Client: The target is a nucleotide modification associated domain-containing protein from Lactobacillus, possibly just one domain of it.

Target sequence: MELEVSFKDISNEMTNILEEKNKAYGNSFDLTMDKWGTNVAGARLDDKINRIDGMLKDGNLVKNGESLLDNLFDLSGYSFLLIRYLVNKGVFTEDQVRKYFAVLDNQ

Starting nanobody: QVQLQESGGGLVEAGGSLRLSCLGSGLENPFIIMGWFRQAPGKEREFVASIKWLSGSQNYADSVKGRFTISRDNAKNTVYLQMSSLKPEDTAVYYCAGVSGYGDTVWGQGTQVTVSS

Computed backbone of the complex, before any changes:
């Protein structure tokens, strides 16, 4: 009996987690970005990359009560949050955004 | 609970210099980024400078760029703000701040900096 997940399963779960956190914490990620600028996002990404790299090198799948899976979801979540923040703030050109978001191509 | 403790505020003449320090409590620094904000009377608290704890990468508000320098001492869990060429417009309460991984901004109590003309 093996658990199997698809890319769609992972993406849907990531979306569910982020939507629940947004309801609970009121866009805390965006508000912190507004105060500190983009360097806070960089610091969060760096922290998770270092934790994941360390766990992979040591072969330890749990460290300080966090699993490797927890850290991978956090890193992915920070990327989702940063994409949404920067797109919605108008940081990218329309062409850059539409390259990835075909759903925004209204006739 | 992590606490931040500022020191080094005071009265200084225009064109002078002042060095602020901020000590993070605890055995290890839980913050991934630390920095300084300031609030002048009747104004909103504004960003001044930040430093990523791991890399030491610095960021500055345009109003202080070239005059202020942020630094850290990993061994002492301390961040510093060296302020030079001070102007009356720099008069404010200066707050040390930090962000731990999942947390919101943690604030210090503030230290008054007054620049006399």
């Amino acid at each position: 009996m093996e658990l199997e997940v698809s890319f769609k399963d992972i993406s849907n779960e990531m979306t569910n987690i982020l939507e629940e956190k947004n309801k609970a914490y009121g866009n805390s990620f965006d508000l912190t970005m507004d105060k500190w600028g983009t360097n806070v996002a960089g610091a969060r990404l760096d922290d998770k990359i270092n934790r994941i790299d360390g766990m992979l090198k040591d072969g330890n799948l749990v460290k300080n009560g966090e699993s490797l899976l927890d850290n991978l979801f956090d890193l992915s979540g920070y990327s989702f949050l940063l994409i949404r923040y920067l797109v919605n703030k108008g940081v990218f050109t329309e062409d850059q955004v539409r390259k990835y978001f075909a759903v925004l191509d209204n006739q | 609970q992590v606490q931040l403790q500022e020191s080094g505020g005071g009265l200084v003449e225009a064109g002078g210099s002042l060095r602020l320090s901020c000590l993070g409590s605890g055995l290890e620094n839980p913050f991934i980024i630390m920095g300084w904000f300031r609030q002048a009377p009747g104004k909103e608290r504004e960003f001044v400078a930040s430093i990523k704890w791991l890399s030491g990468s610095q960021n500055y508000a345009d109003s202080v760029k070239g005059r202020f320098t942020i630094s850290r001492d990993n061994a002492k869990n301390t961040v510093y703000l060296q302020m030079s060429s001070l102007k009356p417009e720099d008069t404010a309460v200066y707050y040390c701040a930090g962000v731990s991984g999942y947390g919101d901004t943690v604030w210090g109590q503030g230290t008054q900096v007054t620049v006399s003309s």

What is the site like?

Consultant: It is mostly helical, with a hydrophobic patch at target Trp36, Val40 and Ala43 beside charged Arg44, Asp46, Asp47 and Lys48. Numbering runs sequentially along each chain, without an antibody scheme. All structures and binding effects here are computed, not measured in a laboratory.

Client: Taking the best design so far as each mutant's parent, what does S57T/N59T/G98F/Y102D do?

Consultant: The modelled interface is about as good as before, so the parent stays. In CDR2, Thr59 adds a hydrogen bond to target Asn39. In CDR3, Asp102 gives up the tyrosine's hydrogen bonds to target Lys48, Glu66 and Asp74. Gains may offset losses, or those bonds may matter little.

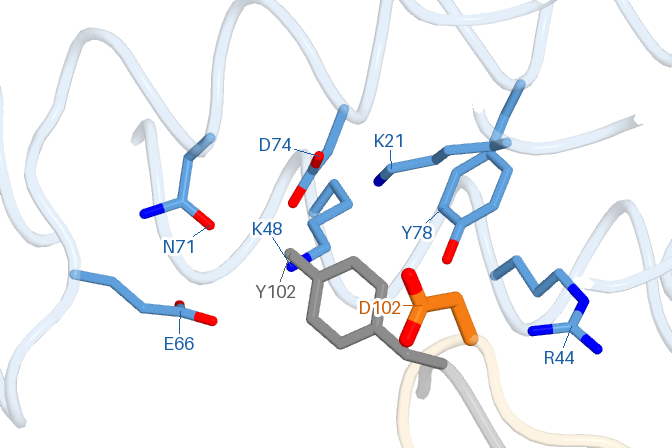
Y102D near target Lys48, Glu66 and Asp74, with the old side chain gray, the new one orange and target residues blue. These views use one predicted model apiece and draw its polar contacts as dashes; a bond that most other predictions lack is treated as absent in the text.

Client: What about I32V/G35S/S57R/A97P?

Consultant: This mutant is far less likely to bind, by the model, and has no reliable placement. In the parent, CDR1's Ile32 rests against target Ala43, Arg44 and Asp47, and CDR3's Ala97 against Trp36. Valine shortens the first contact and proline may distort the backbone at the second, but neither is tested alone.

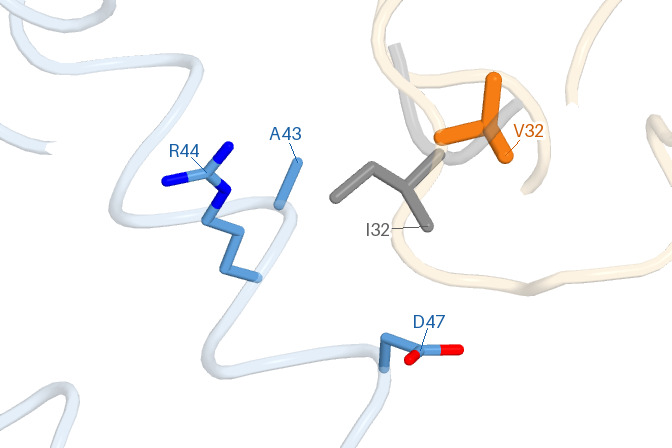
I32V laid onto the parent's pose, beside target Ala43, Arg44 and Asp47.

Client: And S50A/K52R/A97H/Y102R?

Consultant: It is expected to be a much weaker binder, with no trustworthy docking. The parent's Ser50, in CDR2, and Ala97 both touch target Trp36, while Lys52 forms a salt bridge with Asp46. Histidine may crowd the tryptophan, though any of these replacements could contribute.

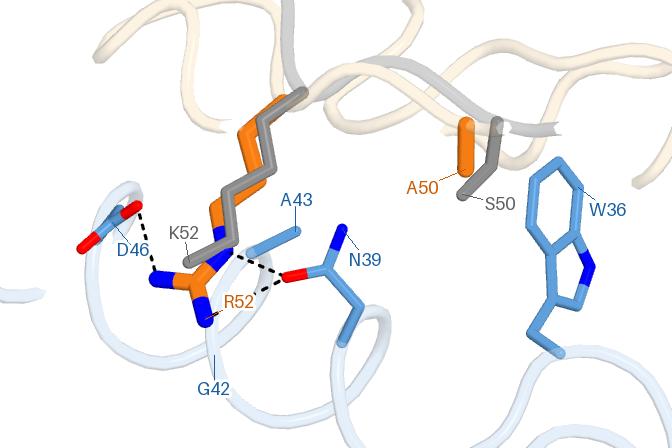
K52R and S50A near target Trp36, Asn39 and Asp46.

Client: How does S50Y/K52R/S100T/G103L fare?

Consultant: The modelled interface deteriorates. Arg52 pairs with both target Asp46 and Asp47, Tyr50 stays against Trp36, and CDR3's Leu103 trades a backbone bond to Arg44 for contacts with Phe29, Thr32 and Tyr78. Meanwhile binder Ile32 loses Ala43 and Asp47, and Ile33 loses Asn39, suggesting that the added bulk displaces CDR1.

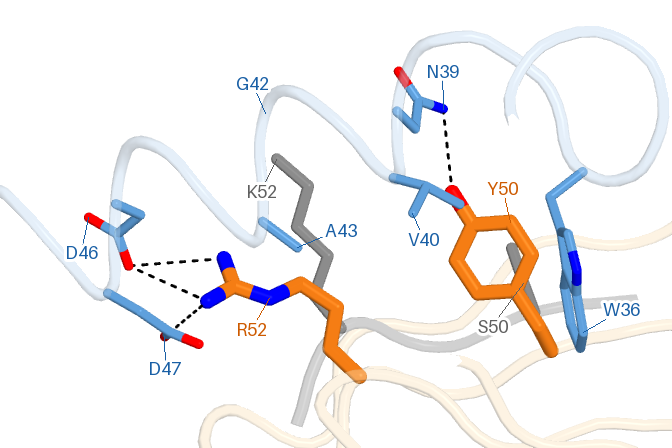
K52R and S50Y near target Trp36, Asp46 and Asp47.

Client: What happens with I33L/G35H/N59Y/D104E?

Consultant: Binding becomes far less likely, by the model, and no convincing complex emerges. The parent's Ile33 covers target Trp36, Asn39, Val40 and Ala43, with Gly35 just grazing Trp36. Histidine at 35, or tyrosine at 59 beside target Asn39, may need more room than is available.

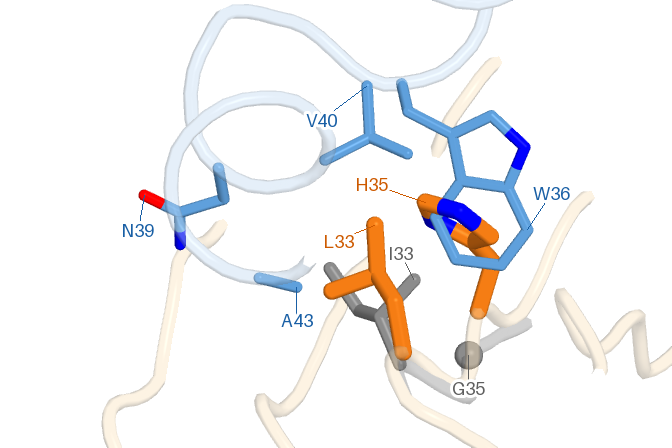
I33L and G35H laid onto the parent's pose, by target Trp36, Asn39, Val40 and Ala43.

Client: And I33S/M34L/S57I/G103V?

Consultant: A much weaker binder is expected, with no dependable orientation. Serine removes most of the hydrocarbon that Ile33 lays on the hydrophobic patch. Valine may also restrict the backbone where Gly103 bonds to target Arg44, but the effects cannot be separated.

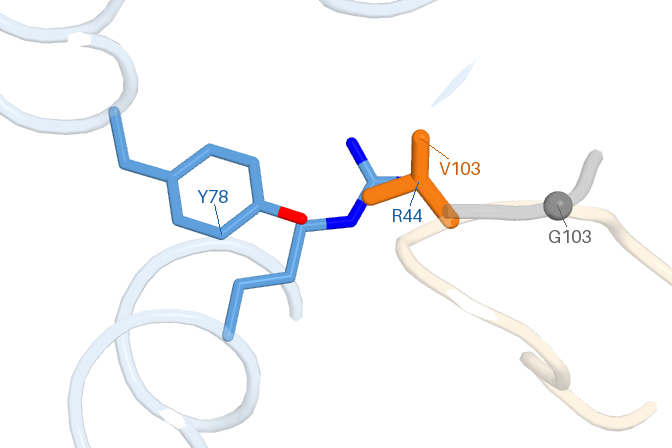
G103V laid onto the parent's pose, near target Arg44 and Tyr78.

Client: What does K52R/Q58T do?

Consultant: The modelled interface improves, and this mutant becomes the parent. Arg52 keeps lysine's salt bridge to target Asp46 and contacts with Gly42 and Ala43, while also touching and hydrogen bonding to Asn39. Binder Leu54 now rests on Asp46 and Asn50. Thr58, like the glutamine before it, only brushes Asn39. Arginine's broad, hydrogen-donating tip plausibly explains the gain, although it does not rescue the earlier mutants carrying it.

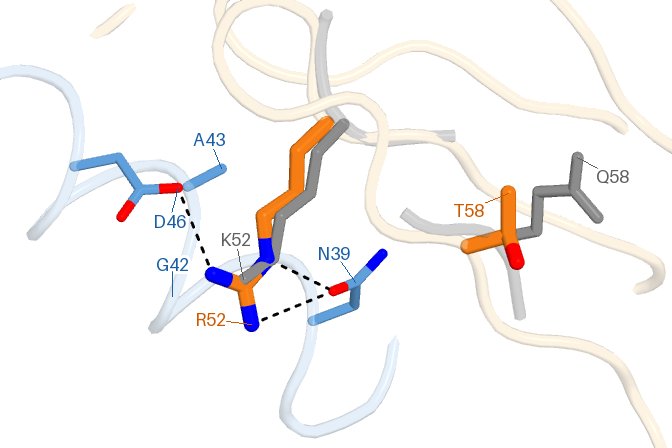
K52R and Q58T near target Asn39, Gly42, Ala43 and Asp46.

Client: How about S57D/A97N?

Consultant: By the model, it is much less likely to bind, and its position is uncertain. The parent's Ser57 makes a backbone hydrogen bond to target Asn39, and Ala97 touches Trp36. A larger, polar asparagine may fit poorly against that ring, though Asp57 could also be responsible.

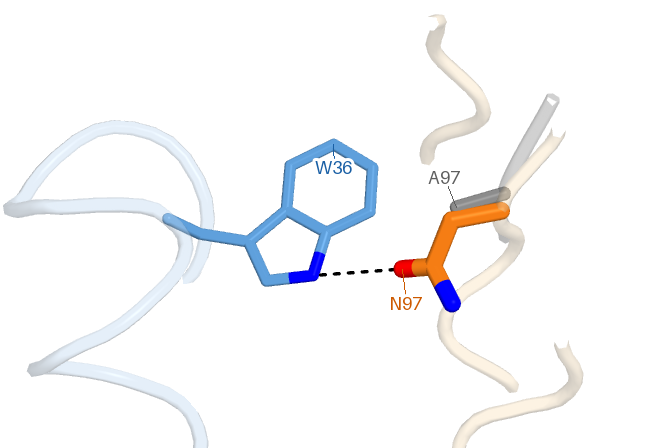
A97N beside target Trp36.

Client: And I33Y/M34Y, both in CDR1?

Consultant: The modelled interface deteriorates sharply. Tyr33 touches the same target residues as isoleucine, and position 34 still hardly reaches Trp36. The losses are in CDR2: Ser50's hydrogen bond to target Asn39, Arg52's packing against it, and Leu54's contact with Asp46. The bulky rings may push that loop out of place.

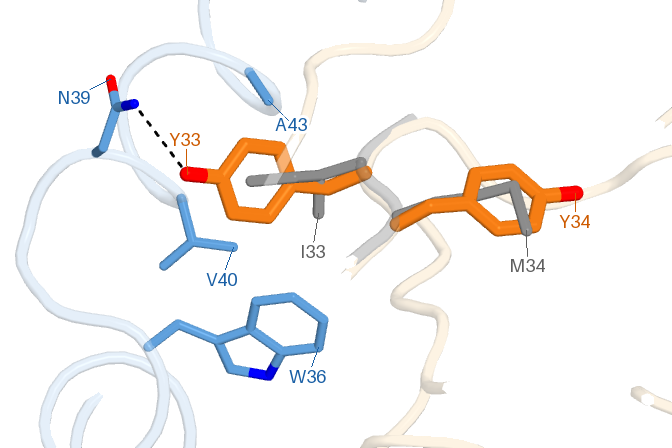
I33Y and M34Y near target Trp36, Asn39, Val40 and Ala43.

Client: What comes of S50R/L54I/T58A/N59G, all in CDR2?

Consultant: This one is expected to bind far more weakly. Arg50 keeps serine's contacts and presses against target Asn39, while Gly59 loses that residue and Ile54 exchanges Asp46 and Asn50 for Asp47. Binder Ile33 and Arg52 also stop packing against Asn39, so the long arginine at 50 may be crowding out its neighbors.

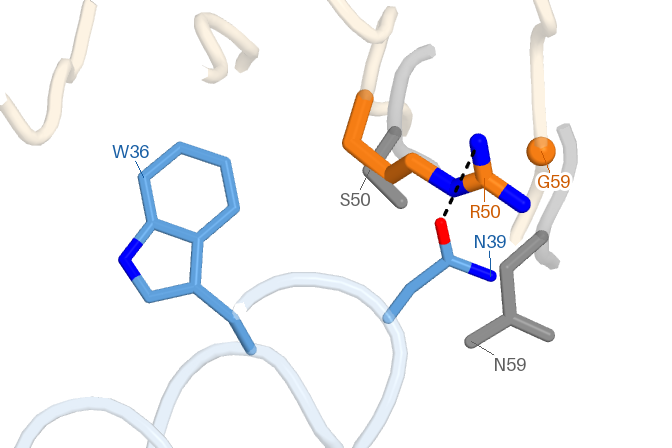
S50R and N59G near target Trp36 and Asn39.

Client: And L54V/T58W/G98S/Y102V?

Consultant: It is far less likely to bind, by the model, which finds no credible arrangement. Valines shorten Leu54, which reaches target Asp46 and Asn50, and remove Tyr102's hydroxyl near Asp74. Since an earlier mutant loses that tyrosine at little overall cost, the contacts leave the cause unclear.

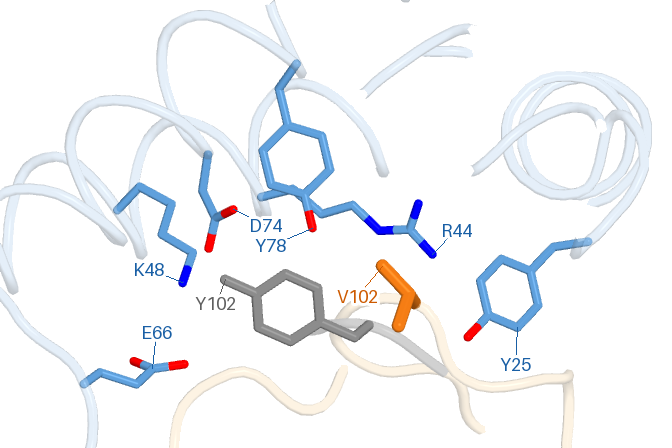
Y102V near target Lys48, Glu66 and Asp74.

Client: What about I33L/M34R/R52I/S57G?

Consultant: A weaker binder is expected. Ile52 keeps only target Ala43, having no charge to pair with Asp46 and no side-chain donor for Asn39. Leu33 holds Trp36 and Val40 but loses Asn39 and Ala43, and Gly57 drops the backbone bond to Asn39. This thinning of the network around Asn39 and Asp46 probably explains the decline.

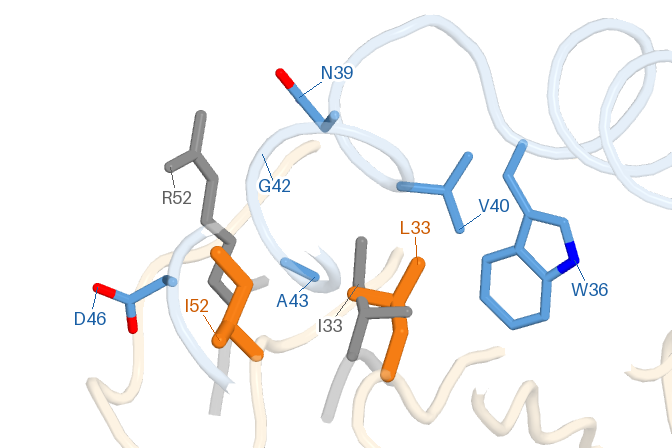
I33L and R52I near target Trp36, Asn39, Ala43 and Asp46.

Client: How does I33Q/S50M/R52G/G103D turn out?

Consultant: The modelled interface deteriorates severely, leaving no reliable binding geometry. Glutamine puts a polar group where Ile33 meets the hydrophobic patch, glycine deletes Arg52's salt bridge, and methionine removes Ser50's hydroxyl near target Asn39. These losses may well compound.

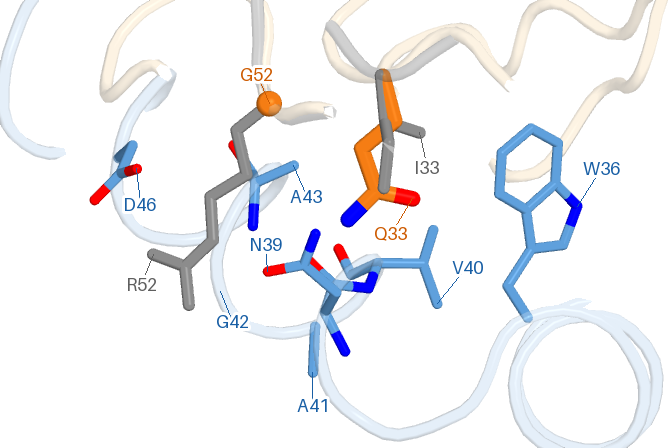
I33Q and R52G laid onto the parent's pose, near target Trp36, Asn39, Val40 and Asp46.

Client: And I33L/Y102R/G103D/D104Q?

Consultant: It is about as likely to bind as the parent, by the model, and is not kept. Leu33 preserves isoleucine's contacts here, so leucine can be accommodated. Asp103 gains a salt bridge to target Arg44, perhaps balancing the loss of Tyr102's bond to Asp74 and Gly101's backbone bond to Arg44.

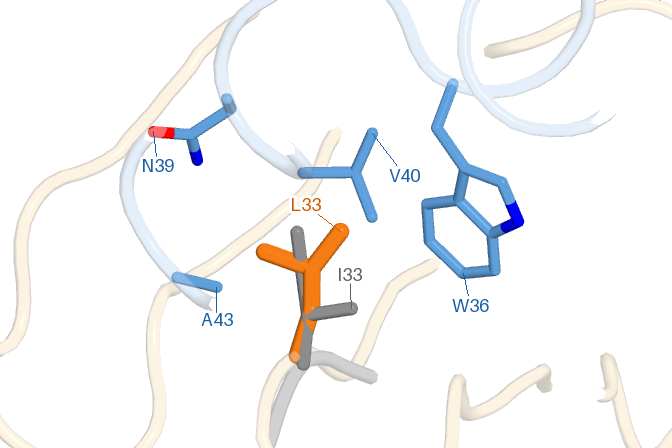
I33L against target Trp36, Asn39, Val40 and Ala43.

Client: What does N59D/S100T/G101E/G103T give?

Consultant: It is expected to be a stronger binder and becomes the parent. In CDR3, Glu101 replaces glycine's backbone bond to target Arg44 with salt bridges to Lys48 and Arg51. These may outweigh repulsion from nearby target Asp47, Glu66 and Asp74, although no mutant isolates this replacement. Binder Tyr102 switches its hydrogen bond from Asp74 to Glu66, Asp59 stays against Asn39, and the new threonines make little or no contact.

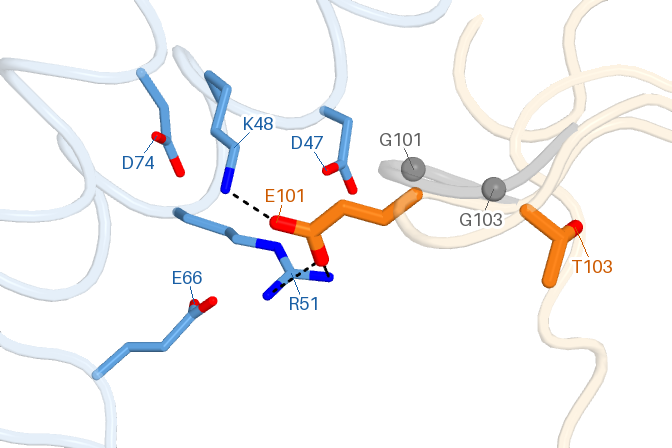
G101E and G103T near target Asp47, Lys48, Arg51, Glu66 and Asp74.

Client: And I32S/I33M?

Consultant: The modelled interface deteriorates, so the parent stays. Ser32 hydrogen bonds to target Asp47 instead of packing against it, and Met33 keeps isoleucine's partners. CDR3 gains backbone bonds to Arg44, but binder Ser50 and Ser57 lose their bonds to Asn39, and Ser55 its bond to Asp46. CDR1's shape seems to help position CDR2.

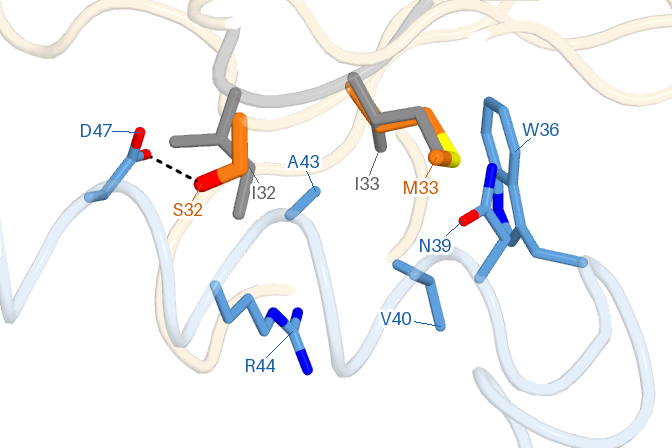
I32S and I33M near target Trp36, Ala43, Arg44 and Asp47.

Client: Which design is best overall?

Consultant: The one carrying K52R/Q58T/N59D/S100T/G101E/G103T. It is expected to be a much stronger binder than the starting nanobody, though its predicted interface is only moderately confident.

Final sequence: QVQLQESGGGLVEAGGSLRLSCLGSGLENPFIIMGWFRQAPGKEREFVASIRWLSGSTDYADSVKGRFTISRDNAKNTVYLQMSSLKPEDTAVYYCAGVTEYTDTVWGQGTQVTVSS

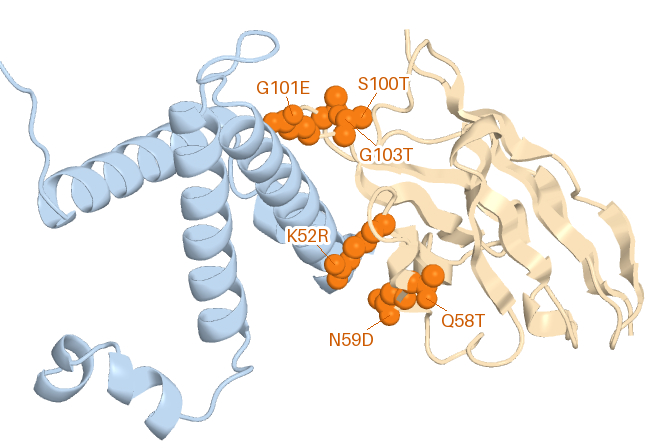
The whole final complex, with the target pale blue, the binder pale orange and side chains that differ from the start as orange spheres.

Client: So what does this target want from a binder?

Consultant: The predictions favor close hydrophobic cover of target Trp36, Val40 and Ala43 by binder Ile32, Ile33 and Val99, with framework Phe37 and Trp107 against target Lys35. Small side chains at binder 50 and 97 seem to suit the space beside Trp36. In CDR2, they favor Arg52 bridging target Asn39 and Asp46, supported by Leu54 and hydrogen bonds from Ser50, Ser55 and Ser57. In CDR3, they favor Glu101 facing target Lys48 and Arg51, while position 102 looks more tolerant.

They argue against bulk at binder 50 or 97, polar or aromatic side chains at 33, and removing the positive charge at 52. Because every replacement comes with others, these preferences remain inferences.